# Side-chain swaps in a minibinder for a Clp R domain-containing protein

Target, a Clp R domain-containing protein from Planctomycetota: MFAARCGPTLAGGATTQARAGTQSERDSMSYPRFDEHSDHIVKKLAQEIAAEYGLDFVGTEHILLAILRHDHGVAAKALRRFGVDERRARETLDDIMKSDLEDTWVFGRLPGSPNYRNVVARAIEEATQLESPEIRPEHLLLALLHERGSTAQRVLAAMGVHMENCRAEVLRFLQHS

Starting minibinder, 77 residues: EHFLKGMTKEERDKYVREKLRERYEKNGYSEEAAELAFMIFMAFYFGSKEILEKYSLADLEERLRVLFEEKEAEEKQ

Co-folded model of the target and the binder:
Amino acid sequence: MFAARCGPTLAGGATTQARAGTQSERDSMSYPRFDEHSDHIVKKLAQEIAAEYGLDFVGTEHILLAILRHDHGVAAKALRRFGVDERRARETLDDIMKSDLEDTWVFGRLPGSPNYRNVVARAIEEATQLESPEIRPEHLLLALLHERGSTAQRVLAAMGVHMENCRAEVLRFLQHS
Amino acid sequence: EHFLKGMTKEERDKYVREKLRERYEKNGYSEEAAELAFMIFMAFYFGSKEILEKYSLADLEERLRVLFEEKEAEEKQ
């Protein structure tokens, strides 16, 4: 049983080993950084949106709403294909929260653990798989869809957006850029 | 937009707690179950640091699930 506790630490992603002596390798570390849009989404807009809800907590839903508010690039184009905008997503979020509050007999509908940090780690993997040198909003979007049971995934699913169909649209827009 | 909008933190917390308490009582669940549901809701949607510093969300969910299973088993006897 003790071996099971080694999971994420064995992945060791952002470990900068003893390579501090080479500047070019440090500059080209094996993990991407946020582009200017994703940085703005995560570090500013998501926090502003959480504050609009009276929170100092940033959940996956606030990252989703920030992507929609930012409304830029491949992520925005893909979401527009599904008719998703910030207003409709916010209405869906509010409906989900109200339903979770009012439906005490829906066994198995308890909220899953919130884990927005997994979203960032997943976005790194998505950017790497798409051979992007930076984390872009489309990688954040695909990461949100990967987090099953998260509030963002539940909002998107209720609006007809799932990993498979969203990834197809993201790839389509990337190929035509 | 309209859900909980315009409420202070204290008003919001009280509203959520009373709603869960009322509905759990109506469905025959204990006050312990209602309080667990309240803590889960606050941790999940509002990131309550007071709750998350003392409990994991998974542990709270498991404990509530046990209470649901115990009640269902009693009703099937």

The site centres on the target's helical residues D94 to E102 and the stretch continuing to P111. It mixes nonpolar side chains (M97, L101, F107) with charged ones (D100, E102, nearby R154). All structures and binding changes here come from computation, not experiment. Each variant is compared with the working design, the best so far.

## 1. F3D/E61F

Q: Binder F3, in the opening loop, packs against target D94, M97, K98 and L101. Binder E61, in helix 4, grazes target P111. What does F3D/E61F do?

A: It is predicted to bind far more weakly, with no reliable pose. Replacing a ring with a charge beside target D94 may be costly, but neither swap is tested alone.

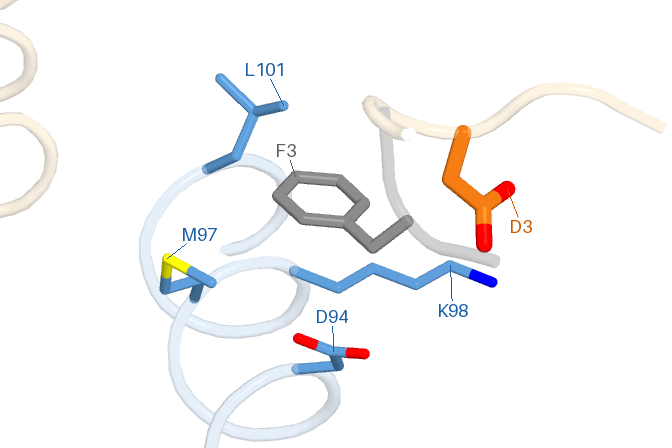
F3D laid onto the earlier pose, with the old side chain gray, the new one orange and target D94, M97, K98 and L101 blue. Each close-up shows one of several predicted models, with close polar atoms joined by dashes; the text goes by what most predictions agree on, which may be fewer bonds.

## 2. R23L

Q: In helix 1, binder R23 touches target E102 and T104 and hydrogen-bonds to the E102 backbone. How does R23L fare?

A: Predicted binding is about the same, so the swap is left out. Leucine lies against target E102, D103 and T104, and this packing may offset the lost bond.

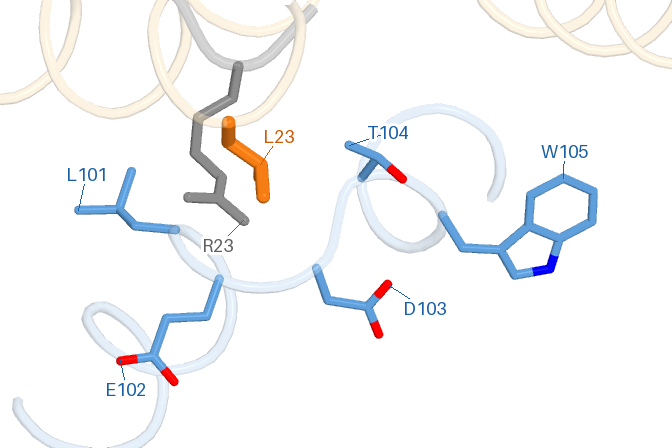
R23L beside target L101 to W105.

## 3. V16Y/A58E

Q: Binder V16, in helix 1, rests on target L101, while binder A58, in helix 4, has no steady partner. What follows from V16Y/A58E?

A: The variant is predicted to bind far more weakly. No dependable pose emerges. Tyrosine may be too bulky here, though A58E could contribute.

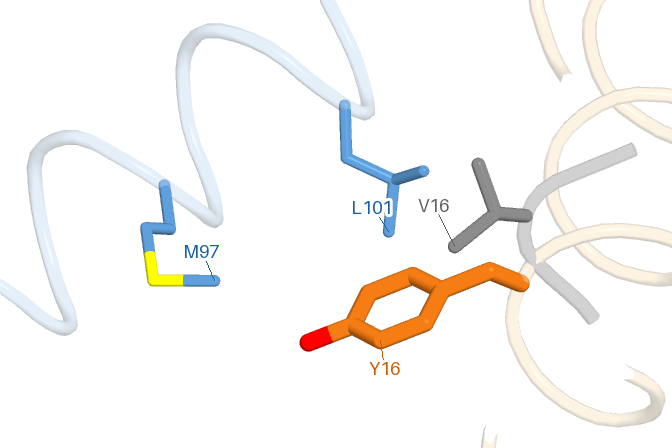
V16Y near target M97 and L101.

## 4. V16K/E61D

Q: Binder V16 and E61 still meet target L101 and, faintly, P111. What about V16K/E61D?

A: This pair is also predicted to bind far more weakly, and its placement is uncertain. Position 16 may need a compact nonpolar residue, but the shortened acid at 61 clouds that reading.

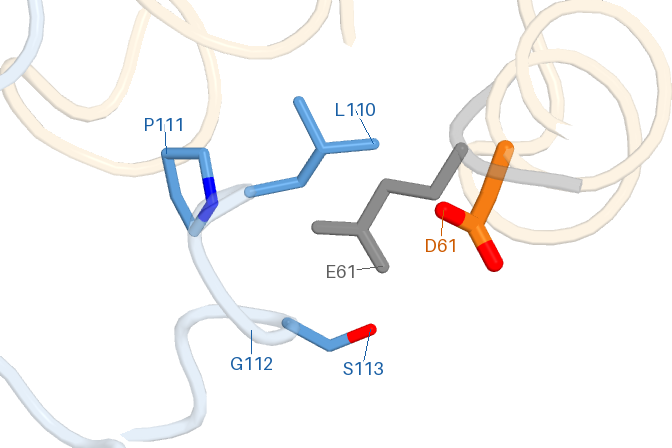
E61D laid onto the earlier pose, near target L110 to S113.

## 5. F44K

Q: Binder F44, in helix 2, sits against target P111. What does F44K change?

A: It is predicted to bind more tightly and becomes the working design. Lysine only brushes target F57, E61, P114 and T151, while binder F41 and Y45 gain packing on target M97 and T151, respectively. A flexible positive side chain may suit this partly polar patch better than a ring.

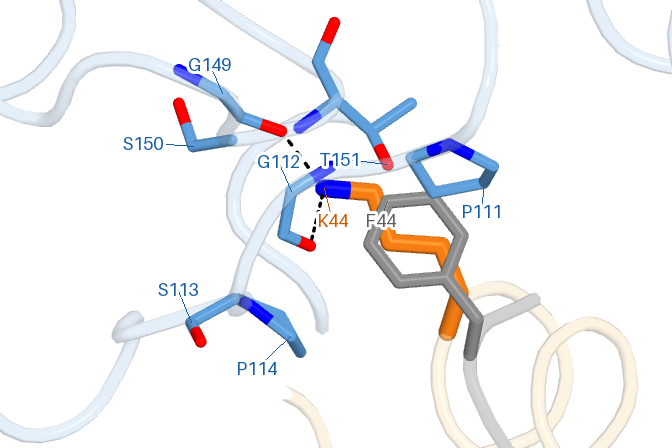
F44K among target P111 to P114 and G149 to T151.

## 6. K14A/E61Q

Q: Binder K14, in helix 1, makes no steady contact, and binder E61 skims target P111 and G112. How does K14A/E61Q compare?

A: The variant is predicted to bind more tightly, and both swaps stay. Binder Q61 hydrogen-bonds to the backbone of target F107 and L110, and binder K19 gains a salt bridge to target E102. An amide can donate hydrogen bonds where a carboxylate cannot, a plausible explanation, although K14A may contribute without touching the target.

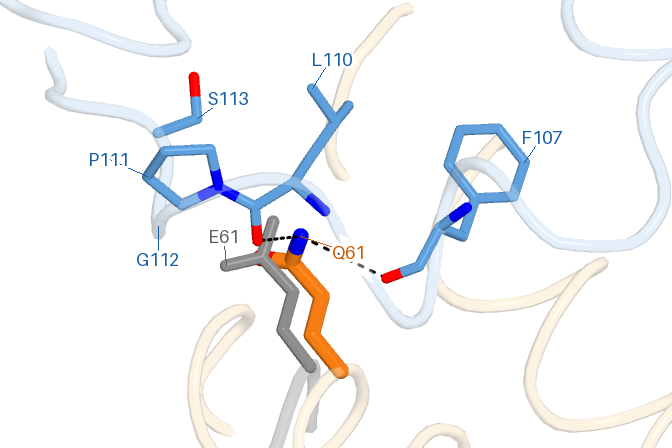
E61Q beside target F107 and L110 to S113.

## 7. L20F

Q: Binder L20, in helix 1, packs against target L101. What is the effect of L20F?

A: It is predicted to bind far more weakly. Phenylalanine still meets L101, but binder K19 loses its salt bridge to target E102, and binder N27 its hydrogen bond to target T104. The larger ring may nudge helix 1 out of position.

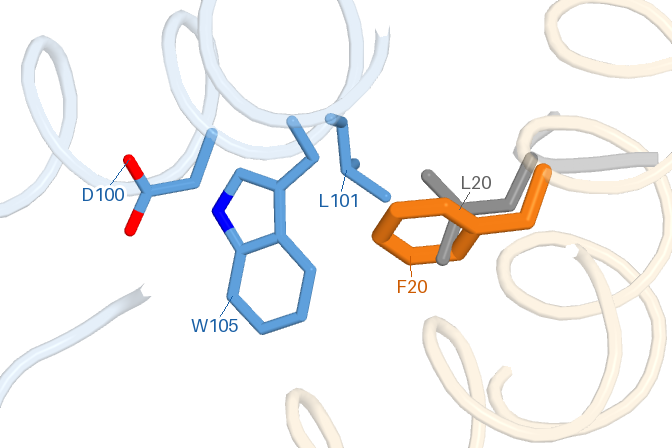
L20F near target D100, L101 and W105.

## 8. R23L/Y29L

Q: Binder R23 now adds a salt bridge with target E102 to its earlier contacts. Binder Y29, in a loop, touches target T104 and hydrogen-bonds to W105. How does R23L/Y29L do?

A: The pair is predicted to bind more tightly and joins the working design. L23 packs against target E102 and T104, and L29 against W105. Binder L20 and A37 also reach target F107, so nonpolar packing may outweigh the lost polar bonds. R23L alone is neutral in variant 2, which points toward Y29L, but the background differs.

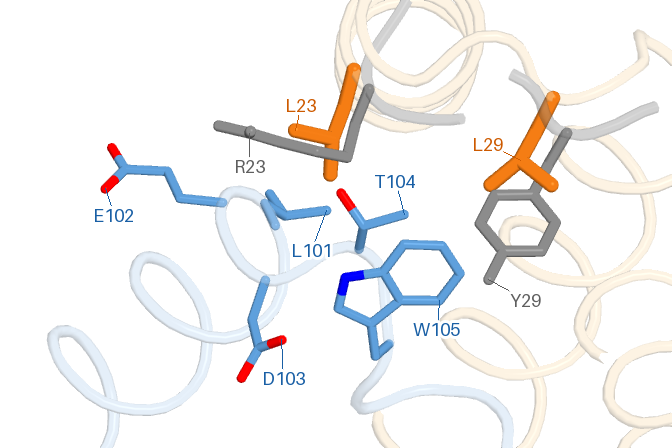
R23L/Y29L along target L101 to W105.

## 9. A37S/Q61Y

Q: Binder A37, in helix 2, touches target F107, and binder Q61 bonds to the backbone of target F107 and L110. What comes of A37S/Q61Y?

A: It is predicted to bind far more weakly. The pose shifts, S37 has no steady contact, and Y61 rests on target P111 without the backbone bonds. Either lost anchor could be responsible.

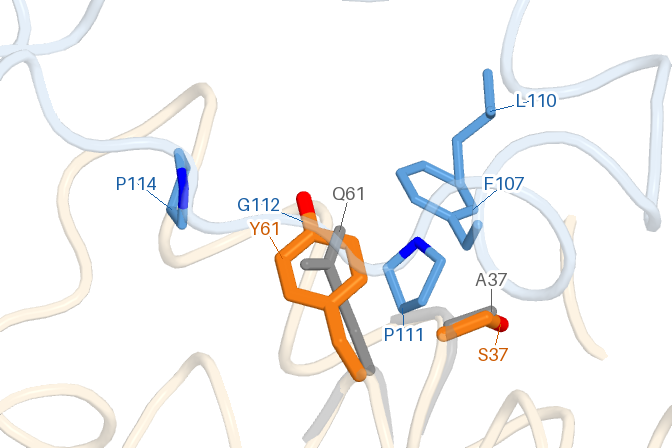
A37S/Q61Y with the old binder laid onto the new pose, near target F107, L110 and P111.

## 10. L57E

Q: Binder L57, in helix 4, lightly touches target L110, P111 and G112. What does L57E do?

A: Predicted binding hardly changes, and leucine stays. Glutamate forms a salt bridge with target R5 and hydrogen bonds with S113, but binder L20 and A37 lose target F107. Those losses, and the cost of stripping water from a charge, may cancel the gains.

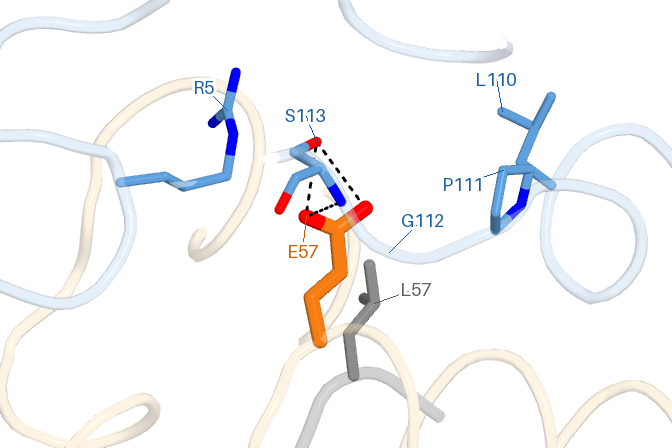
L57E beside target R5 and L110 to S113.

## 11. A37M/Y45Q

Q: Binder A37 meets target F107. Binder Y45, also in helix 2, packs against target M97, D100 and T151 and hydrogen-bonds to D100 and R154. What happens with A37M/Y45Q?

A: The variant is predicted to bind far more weakly and cannot be placed reliably. Glutamine probably cannot match tyrosine's combination of ring and hydroxyl, and methionine may crowd target F107.

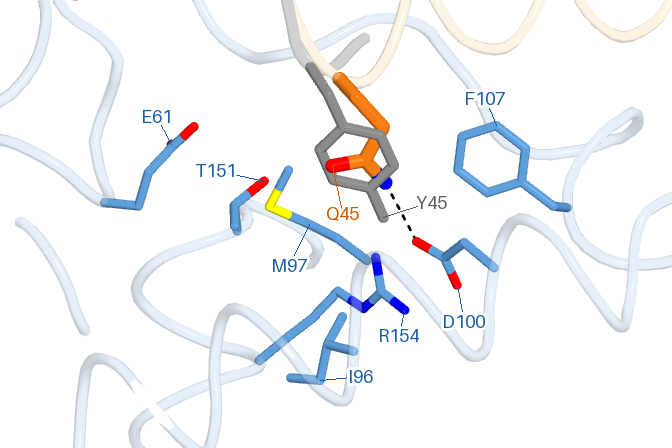
Y45Q among target M97, D100, T151 and R154.

## 12. H2W/G47K

Q: In the binder's loops, H2 lies against target Y53 and R90, and G47 grazes target F57. How does H2W/G47K fare?

A: It is predicted to bind far more weakly. W2 keeps target Y53 and trades R90 for D94, while K47 still grazes F57. These modest contact changes do not explain the drop.

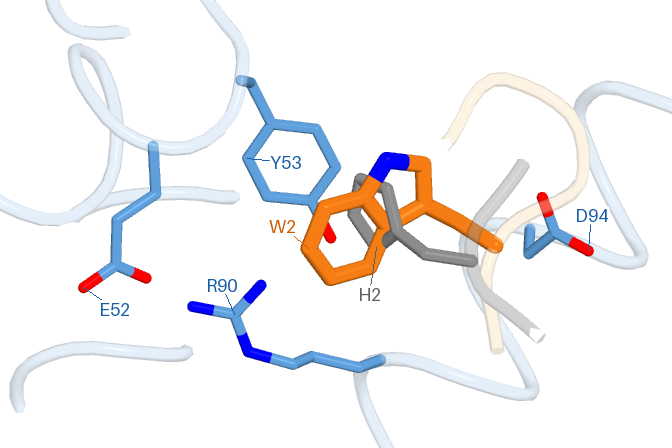
H2W near target Y53, R90 and D94.

## 13. R21K/Y24F

Q: In the binder's helix 1, R21 has no steady partner, while Y24 touches target T104 and hydrogen-bonds to its backbone. What does R21K/Y24F change?

A: Predicted binding stays about level, and neither swap is kept. K21 makes no steady contact, and F24 packs against target T104 and F107. That packing may balance the loss of the hydroxyl's bond and of binder Q61's bond to target F107.

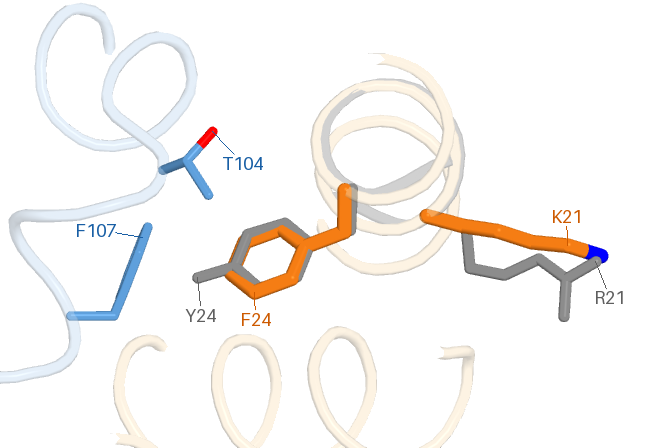
R21K/Y24F with target T104 and F107.

## 14. L57T

Q: Binder L57 still skims target L110, P111 and G112. What about L57T?

A: It is predicted to bind about as tightly and is not adopted. Threonine just brushes target L110 and G112. Together with L57E, this suggests a tolerant edge position.

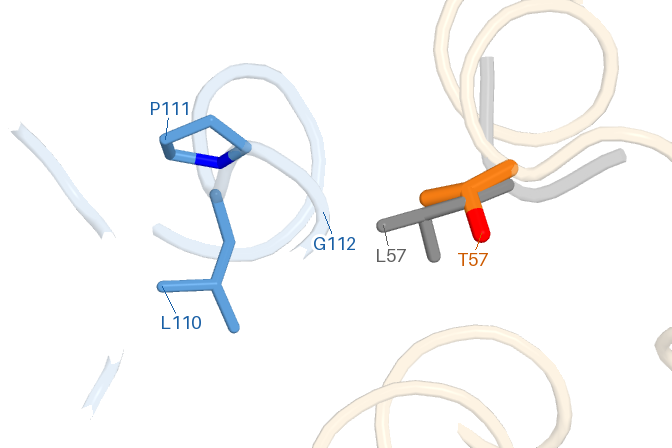
L57T beside target L110, P111 and G112.

## 15. A37V/Q61L

Q: Binder A37 rests on target F107, while binder Q61 touches target G108 and bonds to the nearby backbone. How does A37V/Q61L compare?

A: The pair is predicted to bind far more weakly. V37 meets target T104 and F107, but L61 makes only glancing contacts, and helix 1 loses contacts with those same two target residues. Leucine's side chain cannot hydrogen-bond, and valine may crowd its neighbours, so either could matter.

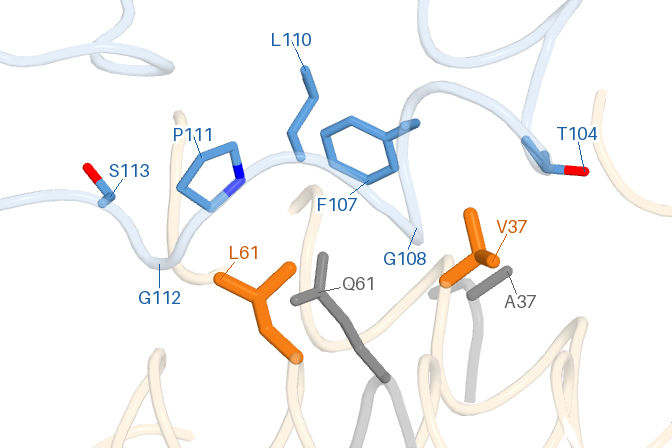
A37V/Q61L near target T104, F107, G108 and L110.

## What this target wants from a binder

The best design is variant 8, carrying K14A/R23L/Y29L/F44K/E61Q. It is predicted to bind far more tightly than the start.

Final sequence: EHFLKGMTKEERDAYVREKLRELYEKNGLSEEAAELAFMIFMAKYFGSKEILEKYSLADLQERLRVLFEEKEAEEKQ

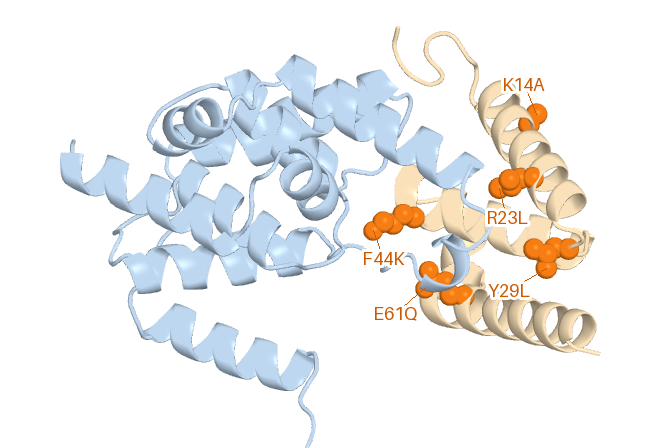
The final complex, with the target pale blue, the binder pale orange and the swapped side chains as orange spheres.

The predictions favor nonpolar binder residues covering target M97, L101, W105 and F107, here F3, L20, L29, A37, I40, F41, L64 and F68. Fit appears to matter more than bulk, with leucine preferred over phenylalanine at 20.

They also favor well-placed hydrogen-bond donors. Binder Q61 reaches the backbone of target F107 and L110, and binder Y45 bonds to target D100 and R154. In the final model, binder K44 bonds to target S113, T151 and the backbone of P111 and G149. Binder positions 23, 24 and 57 tolerate the alternatives tried.

The predictions disfavor an aromatic ring at binder position 20. Less certainly, because the swaps come in pairs, they argue against an acid at 3, bulk or charge at 16, replacing A37, Y45 or Q61, and combining H2W with G47K.